The target is a putative nucleic acid-binding protein from Hyphomicrobiales.

Target sequence: MTFRLCVDLNVWIAHFLAEAKGARVSAARSVVQAVQEGRSGLGPVQLVVSHTMLSRLQDVLIRKGATPESSGRLIDLIASFARLGPAPEFPRMVLGGGVEPTRDARPPLHDPYDPAFLPKPTDTEDGRVIDTALAGRADALVTANFRDFAHHGDTVILRGRLHIRRTAEHDLVIVRPQEMAEWLRSGRRPSPP

Starting minibinder: DDDDDDDDDDDEDLKKFLRNPGGFLKSFLKFFMRQAREAAKNDPERLEEIKKLLKKTKKSFFK

Computed backbone of the complex, before any changes:
């Protein structure tokens, strides 16, 4: 089965910095390498991203001095990892906090632009990341800012390191890079001793 | 301690990475080749998409 992984922006940035510095050991590098290879100790790995997350990543890179051209090329590579992922499972790319628009162009049962039926975008960046992970049916969201995503209603597996966000439609693991890297390497979700 | 020191060094390191993302690009090309090999078995439309993307990537990064 394909492990579906949503990677928060701070993990991408940490990976790029680790590469530039020549870091030998980095949990962010290990996580991103599994995405780049499309496989892990869990089997095939499918990246889940949204156009909103990629656009925000580009904004961060430009703010740090990248040109639109160089940052755009990097964003295109990341999008291509998602588009050309190892499995036919869907969705591979999501829009904002919702699913990609249908490619079939089939007439909807209701006006898709009626405000009553459009998903309201989450106002915060963290909420938009959660929405992407949920809409993409990610098994896990890996983030270096775990505290910002933790919620008092989560099921706690490892306090401060690995929680399960349970919703009516989907259970999402929220996890730190160190624990995600171990999970990808071993094929076993970290658990209490 | 985190923002001030890390911001200056991090900005320069990010610029350096973006000018020469060789390791990231190499990993991407390996991924492409694997996906292309698998698509060649039974998915010619996907193979053509992979070829087009590889051509764009080579043009963008290997001027």

All structures and binding effects here are computed, and would take experiments to confirm.

We begin with D3Y, at a binder loop aspartate with no stable target contact. The mutation is expected to leave binding as is. Tyrosine finds no lasting partner either, so the starting design remains the running best.

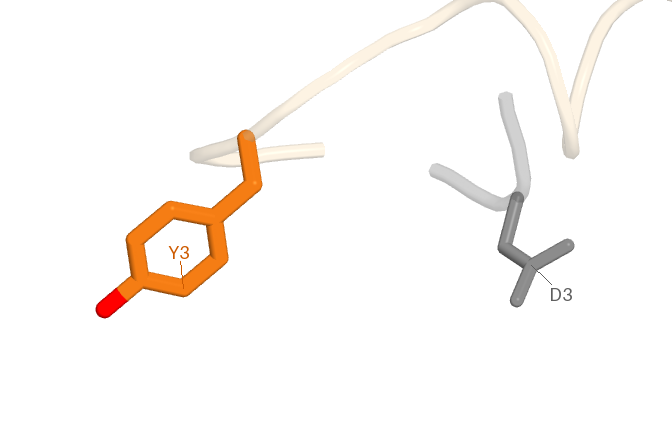
D3Y, with no target residue near enough to draw; close-ups show old side chains in gray, new ones in orange and target residues in blue. In every panel, a dashed line is a polar contact in that particular model; the text follows the consensus of the predictions, so the two can differ.

Next is F24H, in the binder's second helix, where Phe24 nestles among the target's Trp12, His15, Phe16, Gln36, Leu74, Leu77, Ile78 and Phe81. As far as predicted binding goes, F24H is neutral, and we keep phenylalanine. Histidine touches only target Glu19, and the contacts don't explain why leaving that largely hydrophobic pocket costs so little.

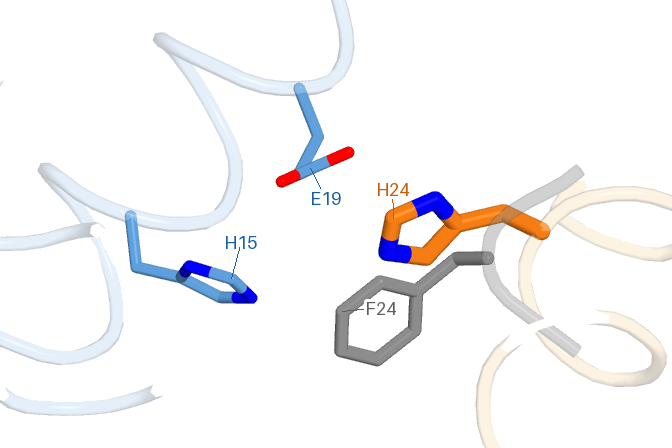
F24H with target His15 and Glu19.

Now take F31Y/F32M/R46P. Binder Phe31 lies against target Gln36, Glu37, Phe81 and Leu84, and Phe32 against Leu84, while Arg46, in the third helix, hydrogen-bonds to the target backbone at Leu84 and Gly85. The computed binding call is a loss. The variant cannot be placed reliably; proline may disrupt the helix, but we can't single it out.

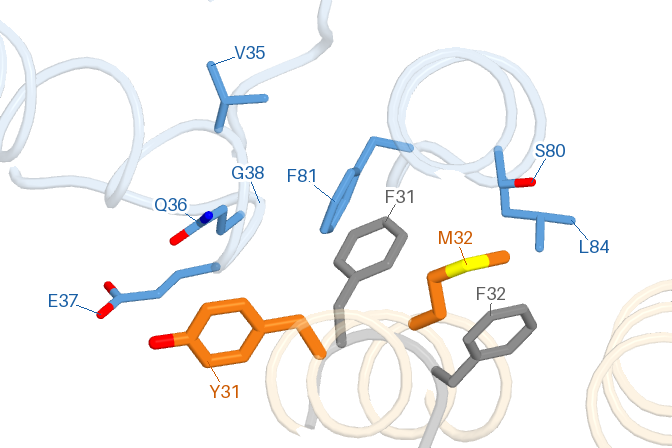
F31Y/F32M on the earlier pose, with target Gln36, Glu37, Phe81 and Leu84.

F61Y changes a third-helix ring that rests on target Arg73 and Leu77. Modelling suggests better binding. Tyrosine keeps both partners, and its hydroxyl may suit the partly polar surroundings of the arginine. This becomes the running best.

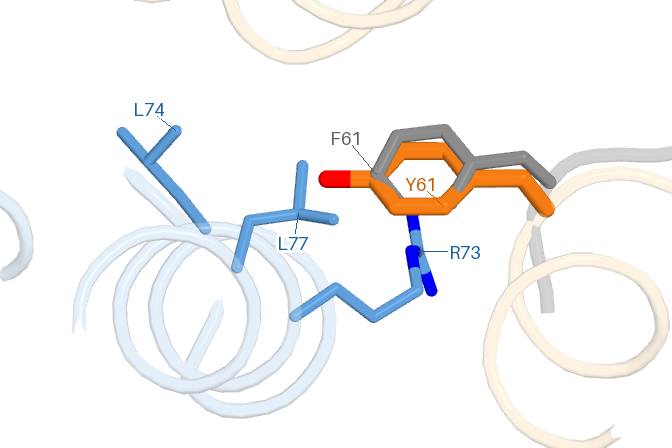
F61Y with target Arg73, Leu74 and Leu77.

In D13I/E49D/L53Y, first-helix Asp13 starts out touching target Ala20 and Lys21. In the third helix, Glu49 grazes target Leu84, and Leu53 meets target Ser80 and Leu84. Once these mutations are in, predicted affinity is about the same, so we leave them out. Ile13 keeps its neighbours, Asp49 disengages, and Tyr53 reaches target Arg83 and hydrogen-bonds to Ser80. Losing the salt bridge from binder Asp11 to target Lys64 may offset those additions.

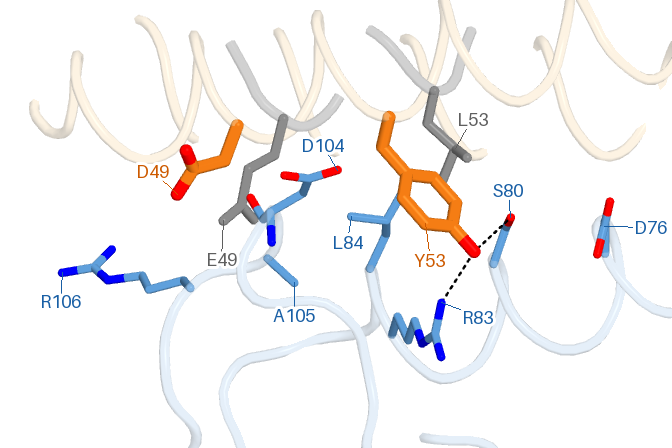
E49D/L53Y with target residues including Ser80, Arg83 and Leu84.

F32K replaces a second-helix ring lying on target Ser80 and Leu84. It is expected to improve binding. The lysine only brushes the target, but binder Glu49 gains a salt bridge to target Arg83, and binder Phe24 a backbone hydrogen bond to target Gln36. The benefit may therefore come from a shift in how the helices sit. F32K joins F61Y in the running best.

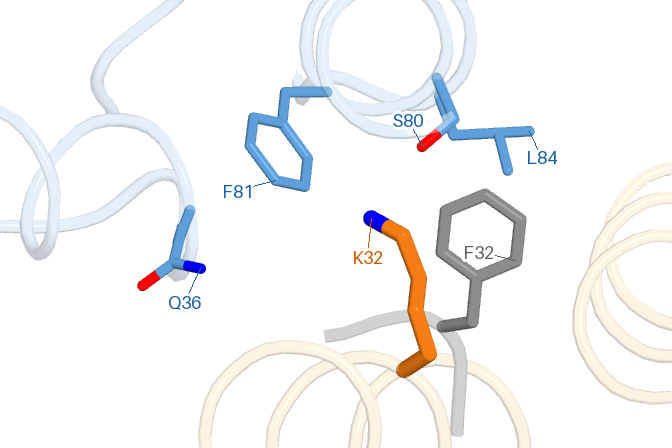
F32K with target Gln36, Ser80, Phe81 and Leu84.

D3Y returns on this background, where binder Asp3 still has no regular partner. For binding the target, it is predicted to be neutral. The tyrosine again makes no lasting contact, and we set it aside.

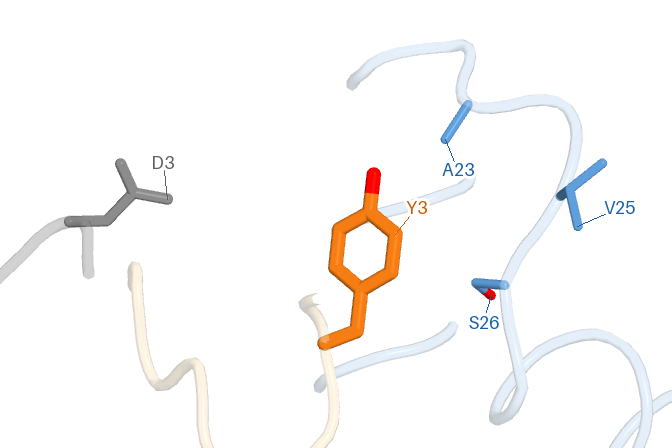
D3Y with target Ala23, Val25 and Ser26.

F31N replaces the binder ring that now leans on target Gln36 and Glu37. The computed call is a large loss. Asparagine hydrogen-bonds to Gln36 but lets go of Glu37. On this background, at least, that bond seems a poor trade for the ring's broad surface.

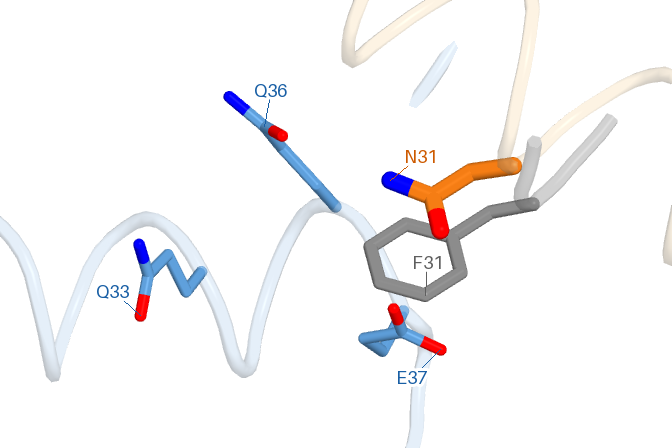
F31N with target Gln33, Gln36 and Glu37.

D13K reverses a binder charge next to target Ala20 and Lys21. The calculation suggests poorer binding. Lysine hardly reaches either residue. Repulsion from Lys21 is a plausible cause, and fits the earlier tolerance of uncharged isoleucine.

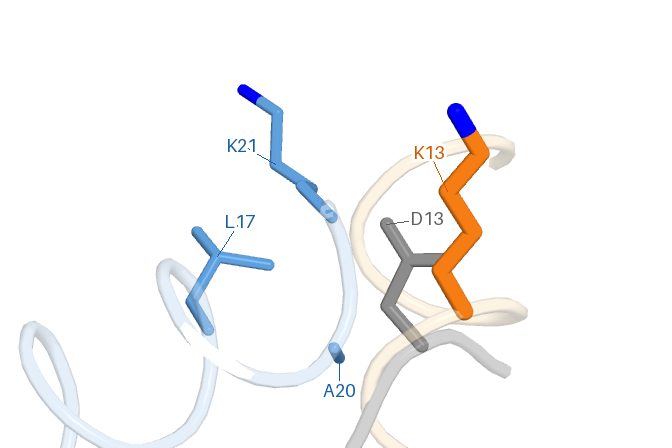
D13K with target Leu17, Ala20 and Lys21.

Consider K16V/L18Q/R34K. Binder Lys16 skims target Ala20; binder Leu18 sits among target Leu61, Ala66, Ser70 and Leu74; and binder Arg34 forms a salt bridge with target Glu37, near Arg39. With these mutations in, affinity is predicted to be far lower. No dependable bound arrangement emerges. Polar glutamine in a greasy patch is a reasonable suspect, though it isn't tested alone.

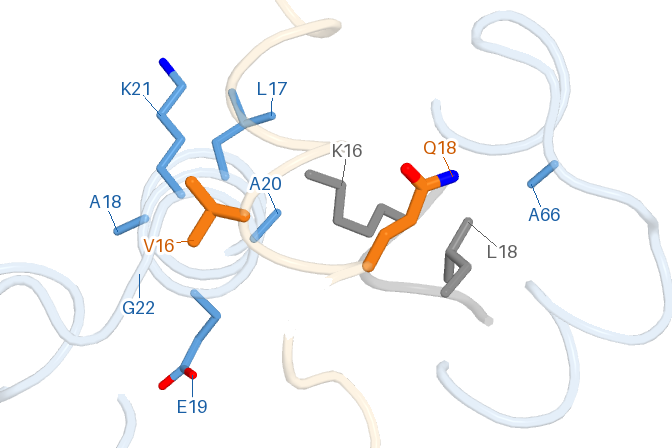
K16V/L18Q on the earlier pose, with target Leu17 through Gly22 and Ala66.

K15R/E38D preserves both charges. First-helix Lys15 touches target Gly65, and second-helix Glu38 pairs with target Arg39. The variant is expected to weaken binding greatly. Arg15 still meets Gly65, but Asp38 loses the salt bridge. Aspartate may simply be too short, although the arginine could share the blame.

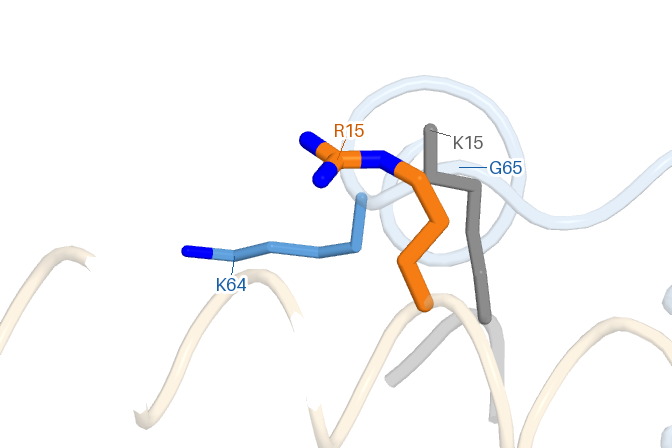
K15R with target Lys64 and Gly65.

F17Y adds a hydroxyl to a first-helix ring that contacts target Phe16, Glu19 and Leu74. As far as modelled binding goes, it is detrimental. The ring trades Leu74 for target Ala20, perhaps giving up hydrophobic contact that matters on this background.

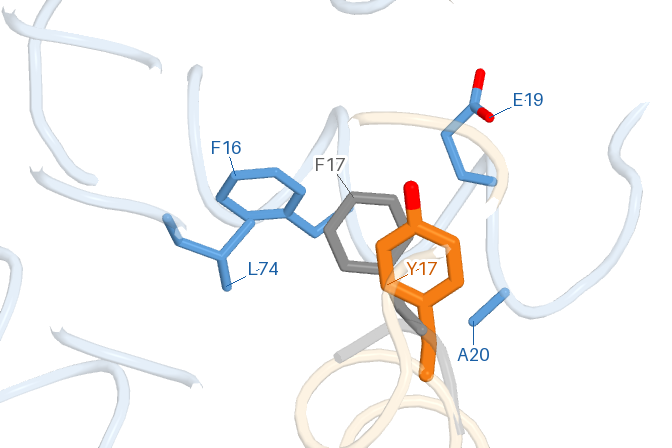
F17Y with target Phe16, Glu19, Ala20 and Leu74.

F17V swaps that same ring, with the same partners, for a small branched side chain. The predicted call is a large loss. Valine touches target Glu19 and Ala20 but misses both Phe16 and Leu74, which suggests that this position needs an aromatic ring's reach.

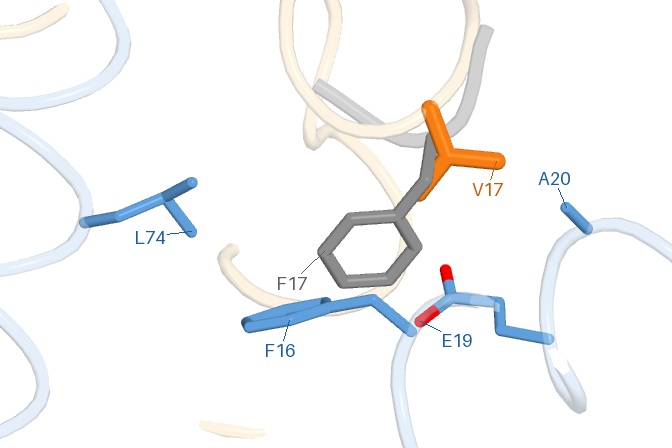
F17V with target Phe16, Glu19, Ala20 and Leu74.

L18I/R34E revisits the binder leucine in the patch around target Leu61, and the arginine paired with target Glu37. Modelling suggests essentially unchanged binding, so the running best stands. Isoleucine keeps target Leu61, Ala66 and Ser70, while Glu34 now faces a like charge in Glu37. Apparently another hydrophobe can serve at position 18, and that salt bridge is dispensable.

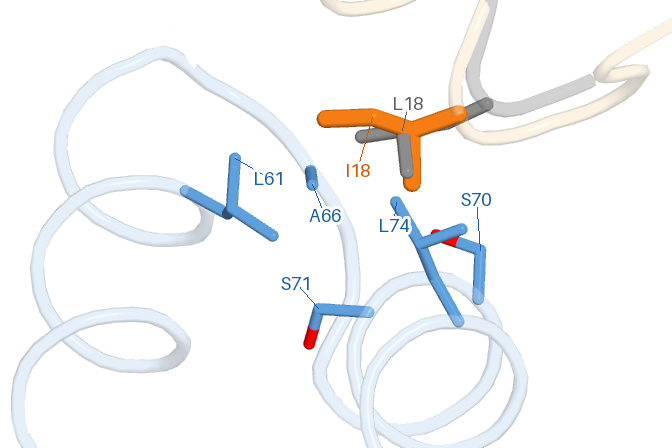
L18I with target Leu61, Ala66, Ser70, Ser71 and Leu74.

F17Y/F31N/S60A alters every binder helix: Phe17 against target Phe16, Glu19 and Leu74, Phe31 against target Gln36 and Glu37, and Ser60 against target Arg73. Once all three are in, predicted affinity is higher, and this is our new running best. Tyr17 again trades Leu74 for Ala20, Asn31 now holds both Gln36 and Glu37, and Ala60 makes a backbone hydrogen bond with Arg73. Binder Asp13 also gains a salt bridge to target Lys21.

Notice that two of these mutations were unfavorable alone. Alanine may steady the third helix and change the fit, but without testing S60A by itself, we can credit only the combination.

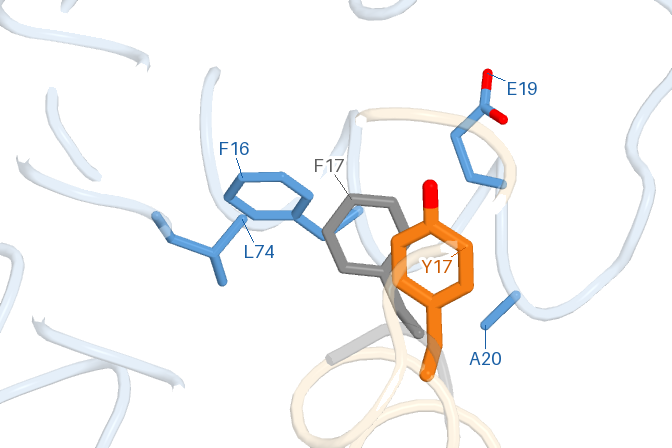
F17Y in the combined variant, with target Phe16, Glu19, Ala20 and Leu74.

L53A/F62A trims the binder's third helix, where Leu53 contacts target Ser80 and Leu84 and Phe62 has no consistent target partner. The pair is expected to improve binding, and we carry it forward. Ala53 only grazes target Arg83 and Leu84, and Ala62 stays clear. Meanwhile, binder Ser27 gains a hydrogen bond to target Gln36, and binder Phe28 and Lys32 settle against target Ser80 and Phe81, respectively. Less bulk may let the second helix sit more snugly.

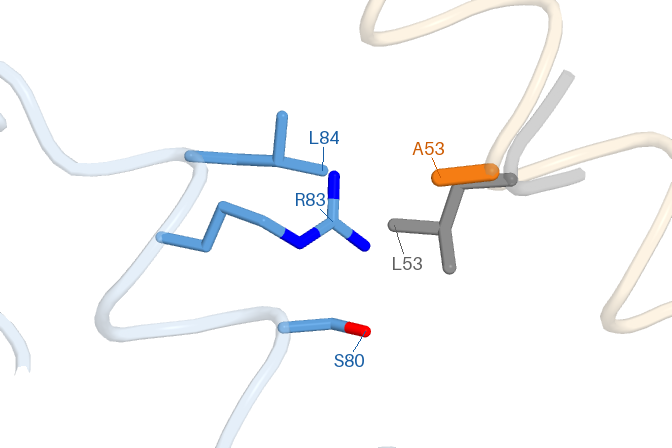
L53A with target Ser80, Arg83 and Leu84.

The best design overall carries F17Y/F31N/F32K/L53A/S60A/F61Y/F62A. It is predicted to bind far better than the start, with a confidently modelled interface.

Final sequence: DDDDDDDDDDDEDLKKYLRNPGGFLKSFLKNKMRQAREAAKNDPERLEEIKKALKKTKKAYAK

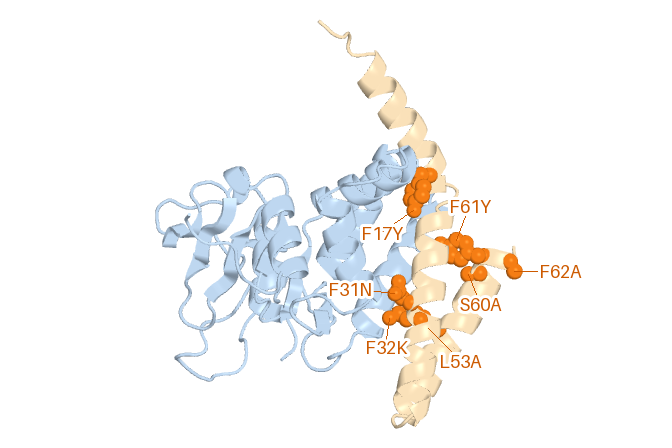
The final complex, with the target pale blue, the binder pale orange and the mutated side chains as orange spheres.

So what does this target want? The predictions favor a hydrophobic centre: binder Leu14, an aromatic at 17 and an aliphatic side chain at 18 around target Phe16 and Leu61, with binder Phe24 and Phe28 over target Leu77 and Phe81, although histidine is tolerated at 24.

Around that centre, they favor complementary charges, with binder Asp10 and Asp13 beside target Lys21 and a glutamate at 38 reaching target Arg39. Binder Arg46 supplies hydrogen bonds to the target backbone, tyrosine at 61 suits target Arg73, and lysine is preferred to phenylalanine at 32. Alanines at 53 and 62 are favored as a pair, and Tyr17, Asn31 and Ala60 as a set.

They argue against a positive charge at binder position 13, valine at 17, and either F17Y or F31N alone. Glutamine at 18, aspartate at 38 and proline at 46 also deserve caution, though each appears only alongside other mutations.